The target was a Burkholderiales protein of the membrane-bound lysozyme-inhibitor of c-type lysozyme family.

Target sequence: MKASLISAACLAVAAPFATAQNKPATKPAAPAAEVTLVCEAVYLPARTTWTRTVGIAYDKKRVRAVQIDGVPVYTFAIQETMILTAVDNERIQIDTAAQTWSSDFRGQATAQGRCERQ

Starting antibody Fv, with heavy (HC) and light (LC) chains each numbered sequentially: VH: QVQLVQSGAEVKKPGASVKVSCKAFGYNFIYNQIHWVRQAPGQGLEWVGWIDPVTGTTKYAQKFQGRVTMTRDTSISTAYMELSRLRSDDTAVYYCARARKPDPGIKFDVWGQGTMVTVSS VL: DIQMTQSPSSVSASVGDRVTIACRASQDIYKTLNWYQQRPGKAPQLLIYAASFLKSGVPSRFSGSGSGTDFTLTINSLQPEDFATYYCQQGFDDPFTFGGGTKLEIK

Predicted starting complex, target first:
Amino acid sequence: MKASLISAACLAVAAPFATAQNKPATKPAAPAAEVTLVCEAVYLPARTTWTRTVGIAYDKKRVRAVQIDGVPVYTFAIQETMILTAVDNERIQIDTAAQTWSSDFRGQATAQGRCERQ
Amino acid sequence: QVQLVQSGAEVKKPGASVKVSCKAFGYNFIYNQIHWVRQAPGQGLEWVGWIDPVTGTTKYAQKFQGRVTMTRDTSISTAYMELSRLRSDDTAVYYCARARKPDPGIKFDVWGQGTMVTVSS
Amino acid sequence: DIQMTQSPSSVSASVGDRVTIACRASQDIYKTLNWYQQRPGKAPQLLIYAASFLKSGVPSRFSGSGSGTDFTLTINSLQPEDFATYYCQQGFDDPFTFGGGTKLEIK
């Protein structure tokens, strides 16, 4: 067994338009979960510790929204337990399972840190 | 739009204490550090210390350790610096300054207008 | 503590001149070097961060260079509003120290 096949198959699940939903728009009753991670990030090469805050809102199990330091980020990707995003010139990875922060500022600075779920 | 507004000038006698306030406007106070920098008349800039509004953690330059206390009140987006046992060579303009996350290092991108503290008998 | 040595301490120049200001750190600070302008009676203002990046709104006649221990600020085609005092500052480690300043005076 040699090759892991990473299927880049777009599961474009075209939901069948079996019937038009005639029910009035009702708000979902189940609240979306919201998780806050407070991360103590150490920046290198400057040896500076900085508090970074990650807000995560879910729709069921799917990440619906991400905030970095209280500011929504509209472009993010999810890869397993990782949130991948960028703010300004900083590329950011948050591992929600390992509760870690890592980031890179255009190759000139990096940050690593542990996060605490609130 | 983003600004830091400091309390007014103070005249103190040697041995007294002074508490300078720094109120933040136009940004989320808790996600940025507040640093304090002073400048004696006709002199350069001297870093005093910083406070992290999220945790309340502080760090002070060694020469001020034991005489300076930095605090904040997040409900009114205000940082404070208190300097005790004042001496005549503490006469300076005291600035608060915002530091954003490092990129790659600490920089002060917004400054308060400064608070003149005069220590004389 | 990281010492920041700035030179010259003052320079006299005319409008239109090119001026270069030097800043040296006592240890490697990589590119964590910032430049500030201070007009008389005013708070300092950030001009350049990360050695060479202009803060938004800063005129392109300002430029910064350097890495490690040796850094320069250059002002091309000096304008009347550029007569001020300039400070470098290391952002590498606390205490976040400043250079002694360079006073730029009109000739």

All structures and binding changes here were computed predictions, and none was checked by experiment.

## Design 1: HC P102->G

We begin in CDR-H3, where HC P102 rested against target Y43 and W50. Its substitution with glycine was computed to be unfavorable, so the starting antibody remained the running best. The new complex could not be placed reliably, but glycine may have cost the loop both ring contact and stiffness.

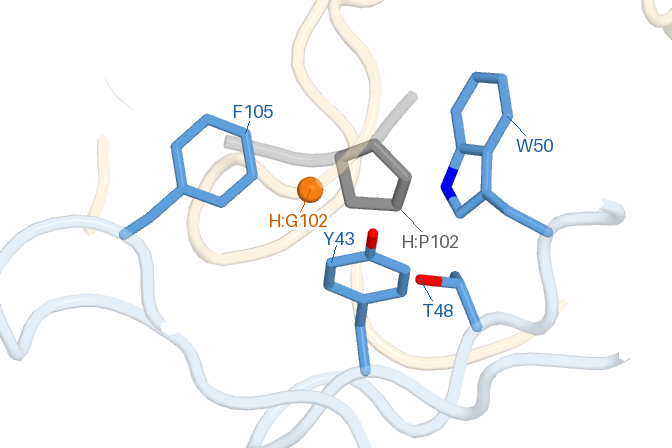
HC P102->G is shown with target Y43, T48, W50 and F105, with the old side chain in gray, the new residue in orange and the target in blue. Dashes in these pictures mark polar contacts in a single prediction; the description keeps to bonds found in a majority of the models.

## Design 2: HC I106->V

Further along that loop, HC I106 touched target T48 and W50. Shortening it to valine was computed to be neutral, and isoleucine stayed. Valine still reached target T48 but no longer W50, which suggested that the extra carbon contributed little.

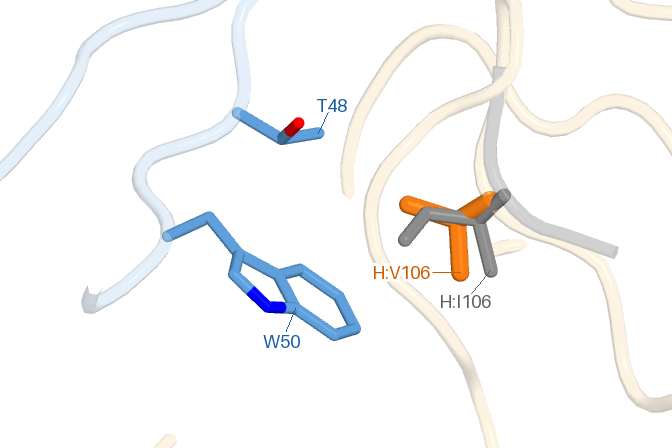
HC I106->V is shown beside target T48 and W50.

## Design 3: HC A99->K

Lysine next replaced HC A99, a small CDR-H3 residue lying against target W50. The result was computed to be unfavorable and was set aside. With no dependable structure to inspect, we can only suspect that a long, charged side chain fitted poorly where a methyl group had met the tryptophan.

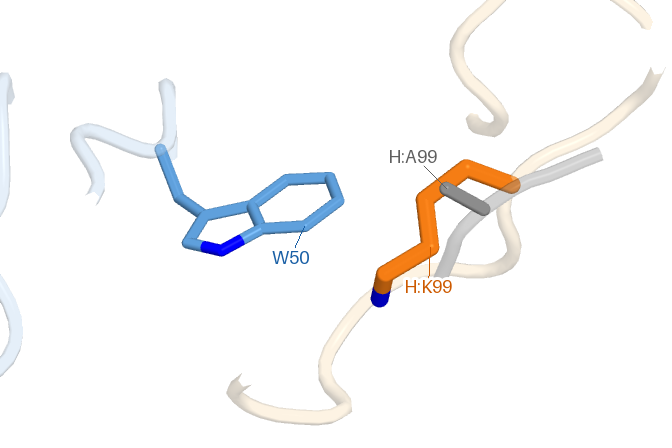
HC A99->K appears next to target W50.

## Design 4: HC D52->Q

In CDR-H2, HC D52 made a hydrogen bond to target T51. Glutamine here was computed to be favorable, and this design became the running best.

The glutamine lay against target T51 without that bond. HC T55 now touched the same threonine, and LC F92 added packing against target R47. A longer, uncharged amide may have settled more comfortably on this strand than a carboxylate, which is costly to take out of water.

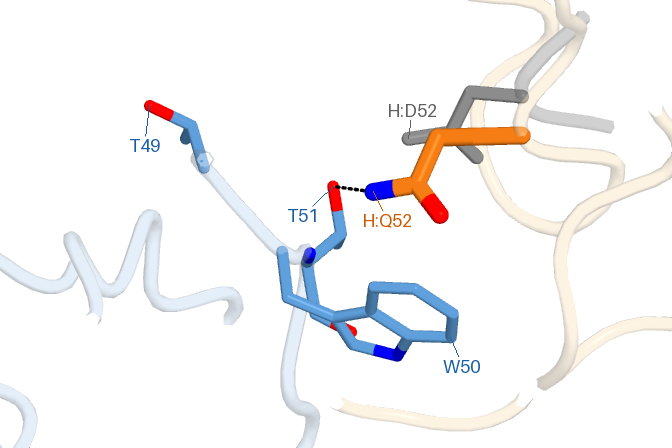
HC D52->Q is shown with target T49, W50 and T51.

## Design 5: LC F92->I

Over in CDR-L3, isoleucine replaced LC F92, which touched target P45, A46 and R47 and shared a backbone hydrogen bond with that arginine. Computed binding was about the same, and the running best kept its phenylalanine.

Isoleucine preserved everything except the packing on target R47, which instead formed a salt bridge with LC D93. HC K101 also came near the like-charged target R52. These changes may have cancelled out, while the backbone bond needed no aromatic ring.

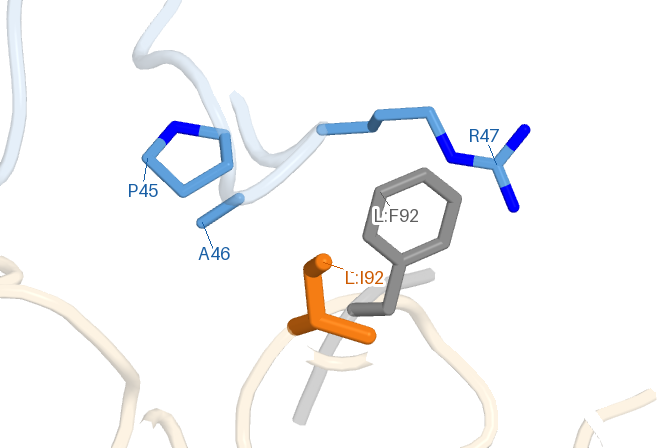
LC F92->I is drawn with target P45, A46 and R47.

## Design 6: HC Q52->I

Back in CDR-H2, the glutamine lying against target T51 was exchanged for isoleucine. This was computed to be unfavorable, so HC Q52 stayed. Isoleucine still touched target T51, but HC T55 no longer did. Removing aspartate's charge was therefore probably not the whole story, and glutamine's polar tip or unbranched shape seemed to matter too.

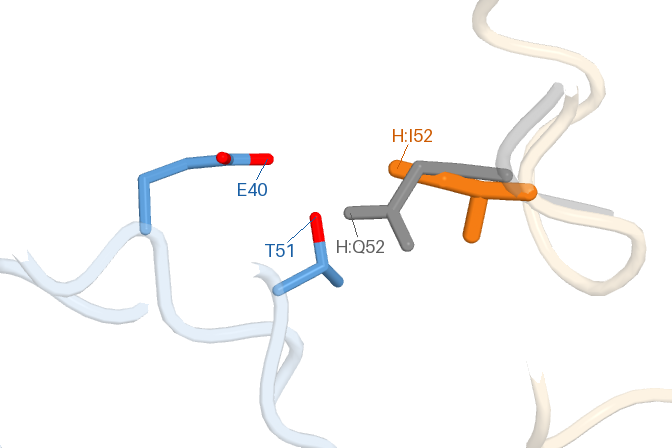
HC Q52->I is shown near target E40 and T51, with the old binder laid onto the new pose.

## Design 7: HC Q33->A

HC Q33, in CDR-H1, was another neighbor of target W50. Trimming it to alanine was computed to be unfavorable, and the running best stood. Alanine still touched the tryptophan, and HC Q52 even gained a hydrogen bond to the backbone of target T51. Those contacts did not explain the decline, though glutamine's reach or polarity may have been missed.

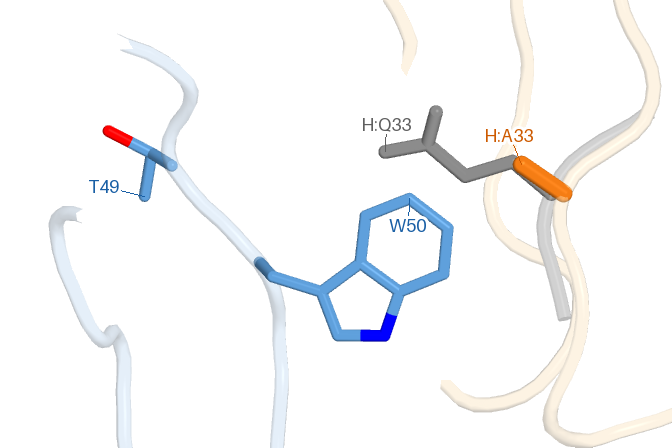
HC Q33->A appears with target T49 and W50.

## Design 8: HC D103->G

This substitution removed the side chain of HC D103, which leaned on target F105 from CDR-H3. The effect was computed to be neutral, and the change was not carried forward.

Glycine only grazed target Y43, F105 and A109. Contacts also lapsed between HC T55 and target T51, HC K101 and target E90, and LC F92 and target R47. Why those losses cost so little was unclear, but the aspartate appeared dispensable in this setting.

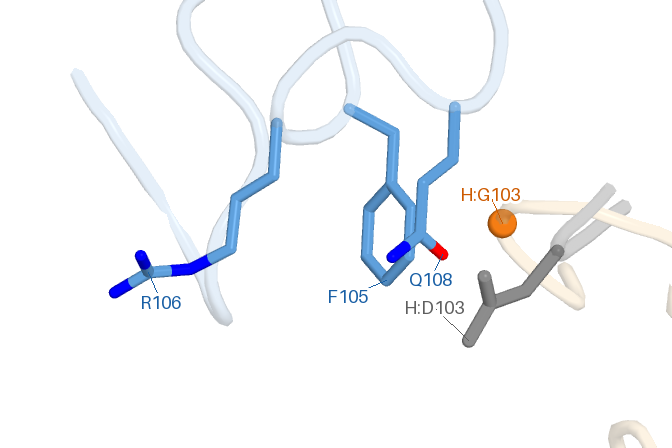
HC D103->G is shown with target F105, R106 and Q108.

## Design 9: HC Q33->V

We return to HC Q33 and its contact with target W50, this time with valine. The substitution was computed to be unfavorable, leaving glutamine in place. No trustworthy pose emerged. Taken with alanine, the result suggested that a short, nonpolar side chain could not stand in for the longer amide.

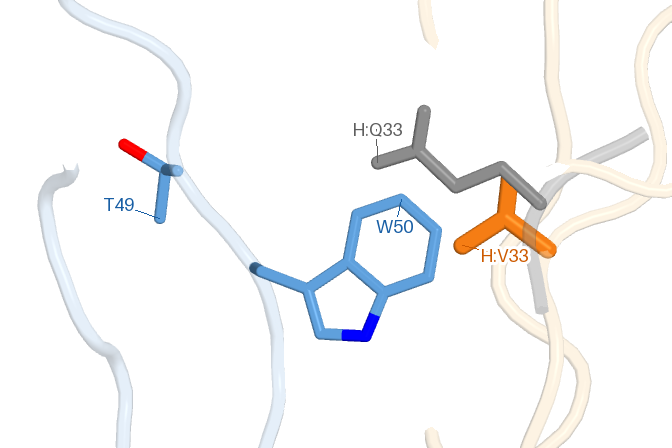
HC Q33->V is drawn beside target T49 and W50.

## Design 10: LC T32->Y

In CDR-L1, LC T32 only brushed target A46. Tyrosine in its place was computed to be strongly favorable, and it joined HC Q52 in the running best.

The tyrosine now packed against target A46, and LC D93 against target R47. Elsewhere, HC K101 left target E90 and approached the positive target R52. The likeliest reason for the gain was that the large ring filled space beside the target loop that threonine could hardly reach.

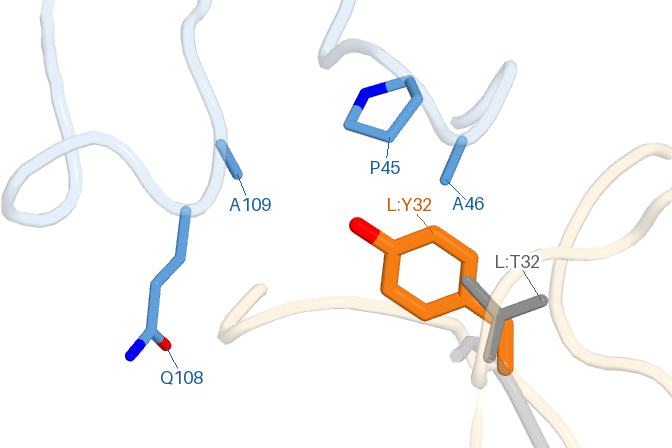
LC T32->Y is shown with target P45, A46, Q108 and A109.

## Design 11: LC G91->T

Threonine then replaced LC G91, a CDR-L3 residue in glancing contact with target T48. The change was computed to be favorable by a wide margin and was added to the running best.

The threonine itself only skimmed target A46 and T48. However, HC Q52 gained a hydrogen bond to the backbone of target T51, and HC K101 formed a salt bridge with target D88. Against that, HC D103 neared the same negative residue, and HC I106 and LC F96 came off target T48. The benefit may thus have been indirect, with a less flexible loop adjusting how both chains sat.

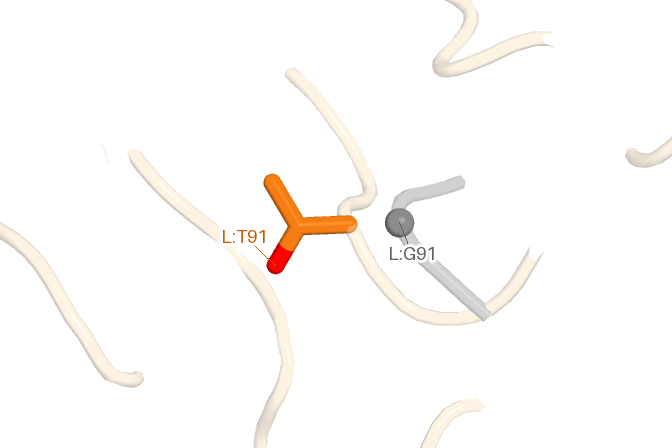
LC G91->T is shown with no target residue close enough to be drawn.

## Design 12: HC Y31->G

HC Y31 spread from CDR-H1 across target T53, D69 and G70. Reducing it to glycine was computed to be unfavorable, so tyrosine was retained. Glycine made only faint contact with target W50. HC N28 found a hydrogen bond to the backbone of target D69, but that apparently could not repay the lost aromatic surface.

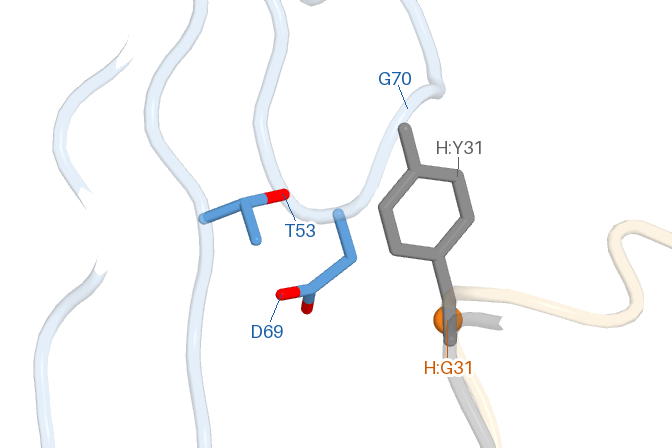
HC Y31->G appears with target T53, D69 and G70.

## Design 13: HC P102->T

In the running best, HC P102 still sat against target Y43 and W50. Threonine there was computed to be strongly unfavorable and was dropped.

The new residue merely brushed target F105. HC K101 moved onto target Y43, away from target R52, and lost its salt bridge with target D88. HC Q52 also lost its hydrogen bond to target T51. Proline's ring probably supplied both packing and a loop shape that other contacts relied on.

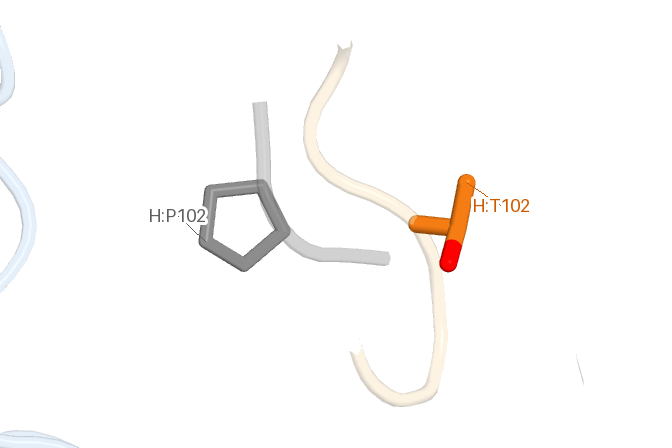
HC P102->T is shown with the old binder laid onto the new pose and no target residue near enough to draw.

## Design 14: HC P102->G

The substitution from design 1 came up again, removing the proline from target Y43 and W50 in the current background. Here it was computed to be strongly unfavorable, and the running best held.

The pose shifted, leaving glycine scarcely touching target F105. HC K101 traded its salt bridge for packing on target Y43 and R52, HC V54 left target T51, and HC Q33 lost a hydrogen bond to the backbone of target T49. Such distant losses supported a role for proline in positioning the wider interface.

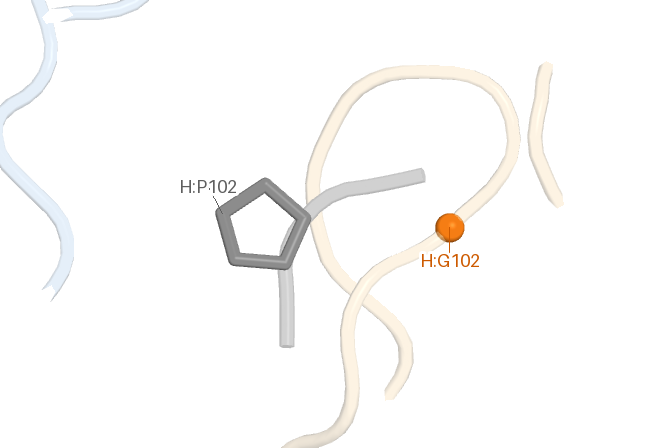
HC P102->G is shown with the old binder overlaid on the new pose and no target residue within drawing range.

## Design 15: HC P104->S

A nearby CDR-H3 proline, HC P104, lay against target F105 and A109. Its replacement by serine was computed to be unfavorable and was not kept.

Serine made no lasting target contact. HC N32, V54 and K101 gained packing on target W50, T53 and R52, respectively. Target D88 lost both its salt bridge with HC K101 and its like-charged neighbor, HC D103. A small polar residue probably suited this nonpolar patch less well and loosened the loop.

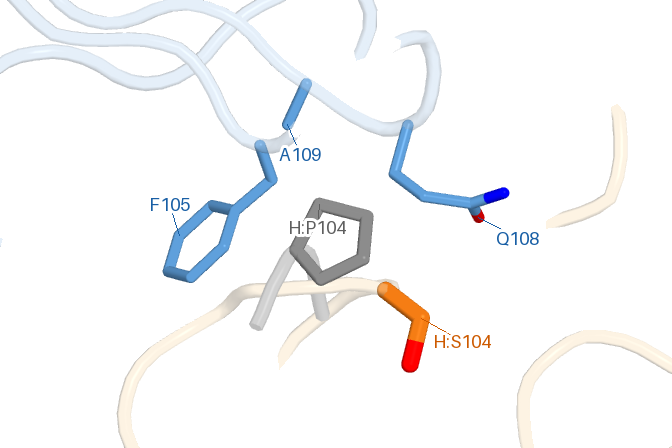
HC P104->S is drawn with target F105, Q108 and A109.

## The overall best

Design 11 finished on top, carrying HC D52->Q, LC T32->Y and LC G91->T. Relative to the start it was computed to be strongly favorable, and its interface was predicted with confidence.

Final sequence: VH: QVQLVQSGAEVKKPGASVKVSCKAFGYNFIYNQIHWVRQAPGQGLEWVGWIQPVTGTTKYAQKFQGRVTMTRDTSISTAYMELSRLRSDDTAVYYCARARKPDPGIKFDVWGQGTMVTVSS VL: DIQMTQSPSSVSASVGDRVTIACRASQDIYKYLNWYQQRPGKAPQLLIYAASFLKSGVPSRFSGSGSGTDFTLTINSLQPEDFATYYCQQTFDDPFTFGGGTKLEIK

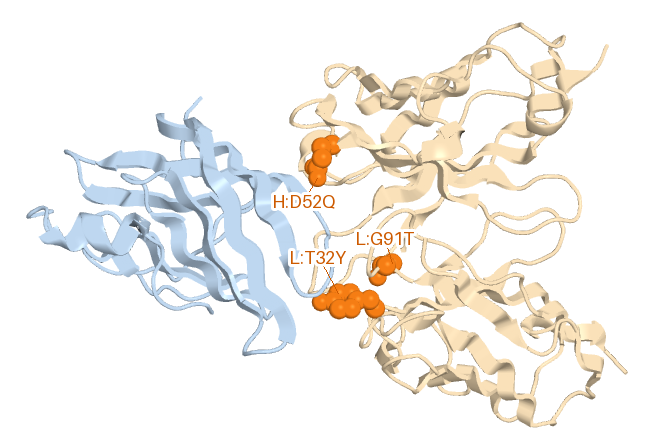
The whole final complex is shown with the target in pale blue, the binder in pale orange and the side chains that differ from the start as orange spheres.

So what did this target want? The predictions favored surrounding target W50 with a small residue at HC 99, a proline at HC 102, and a glutamine at HC 33 that also bonded to the backbone of target T49. They favored glutamine at HC 52 beside target T51, tyrosine at HC 31 across target T53, D69 and G70, and proline at HC 104 against target F105 and A109. A salt bridge from HC K101 to target D88 accompanied the best design, though it was never tested alone.

The largest predicted gains lay along the target loop from P45 to T48, with an aromatic ring at LC 32 and threonine rather than glycine at LC 91. HC 103, HC 106 and LC 92 each tolerated the substitution tried. The predictions argued against lysine at HC 99, short nonpolar residues at HC 33, aspartate or isoleucine at HC 52, stripping the ring from HC 31, and replacing either CDR-H3 proline, above all HC P102.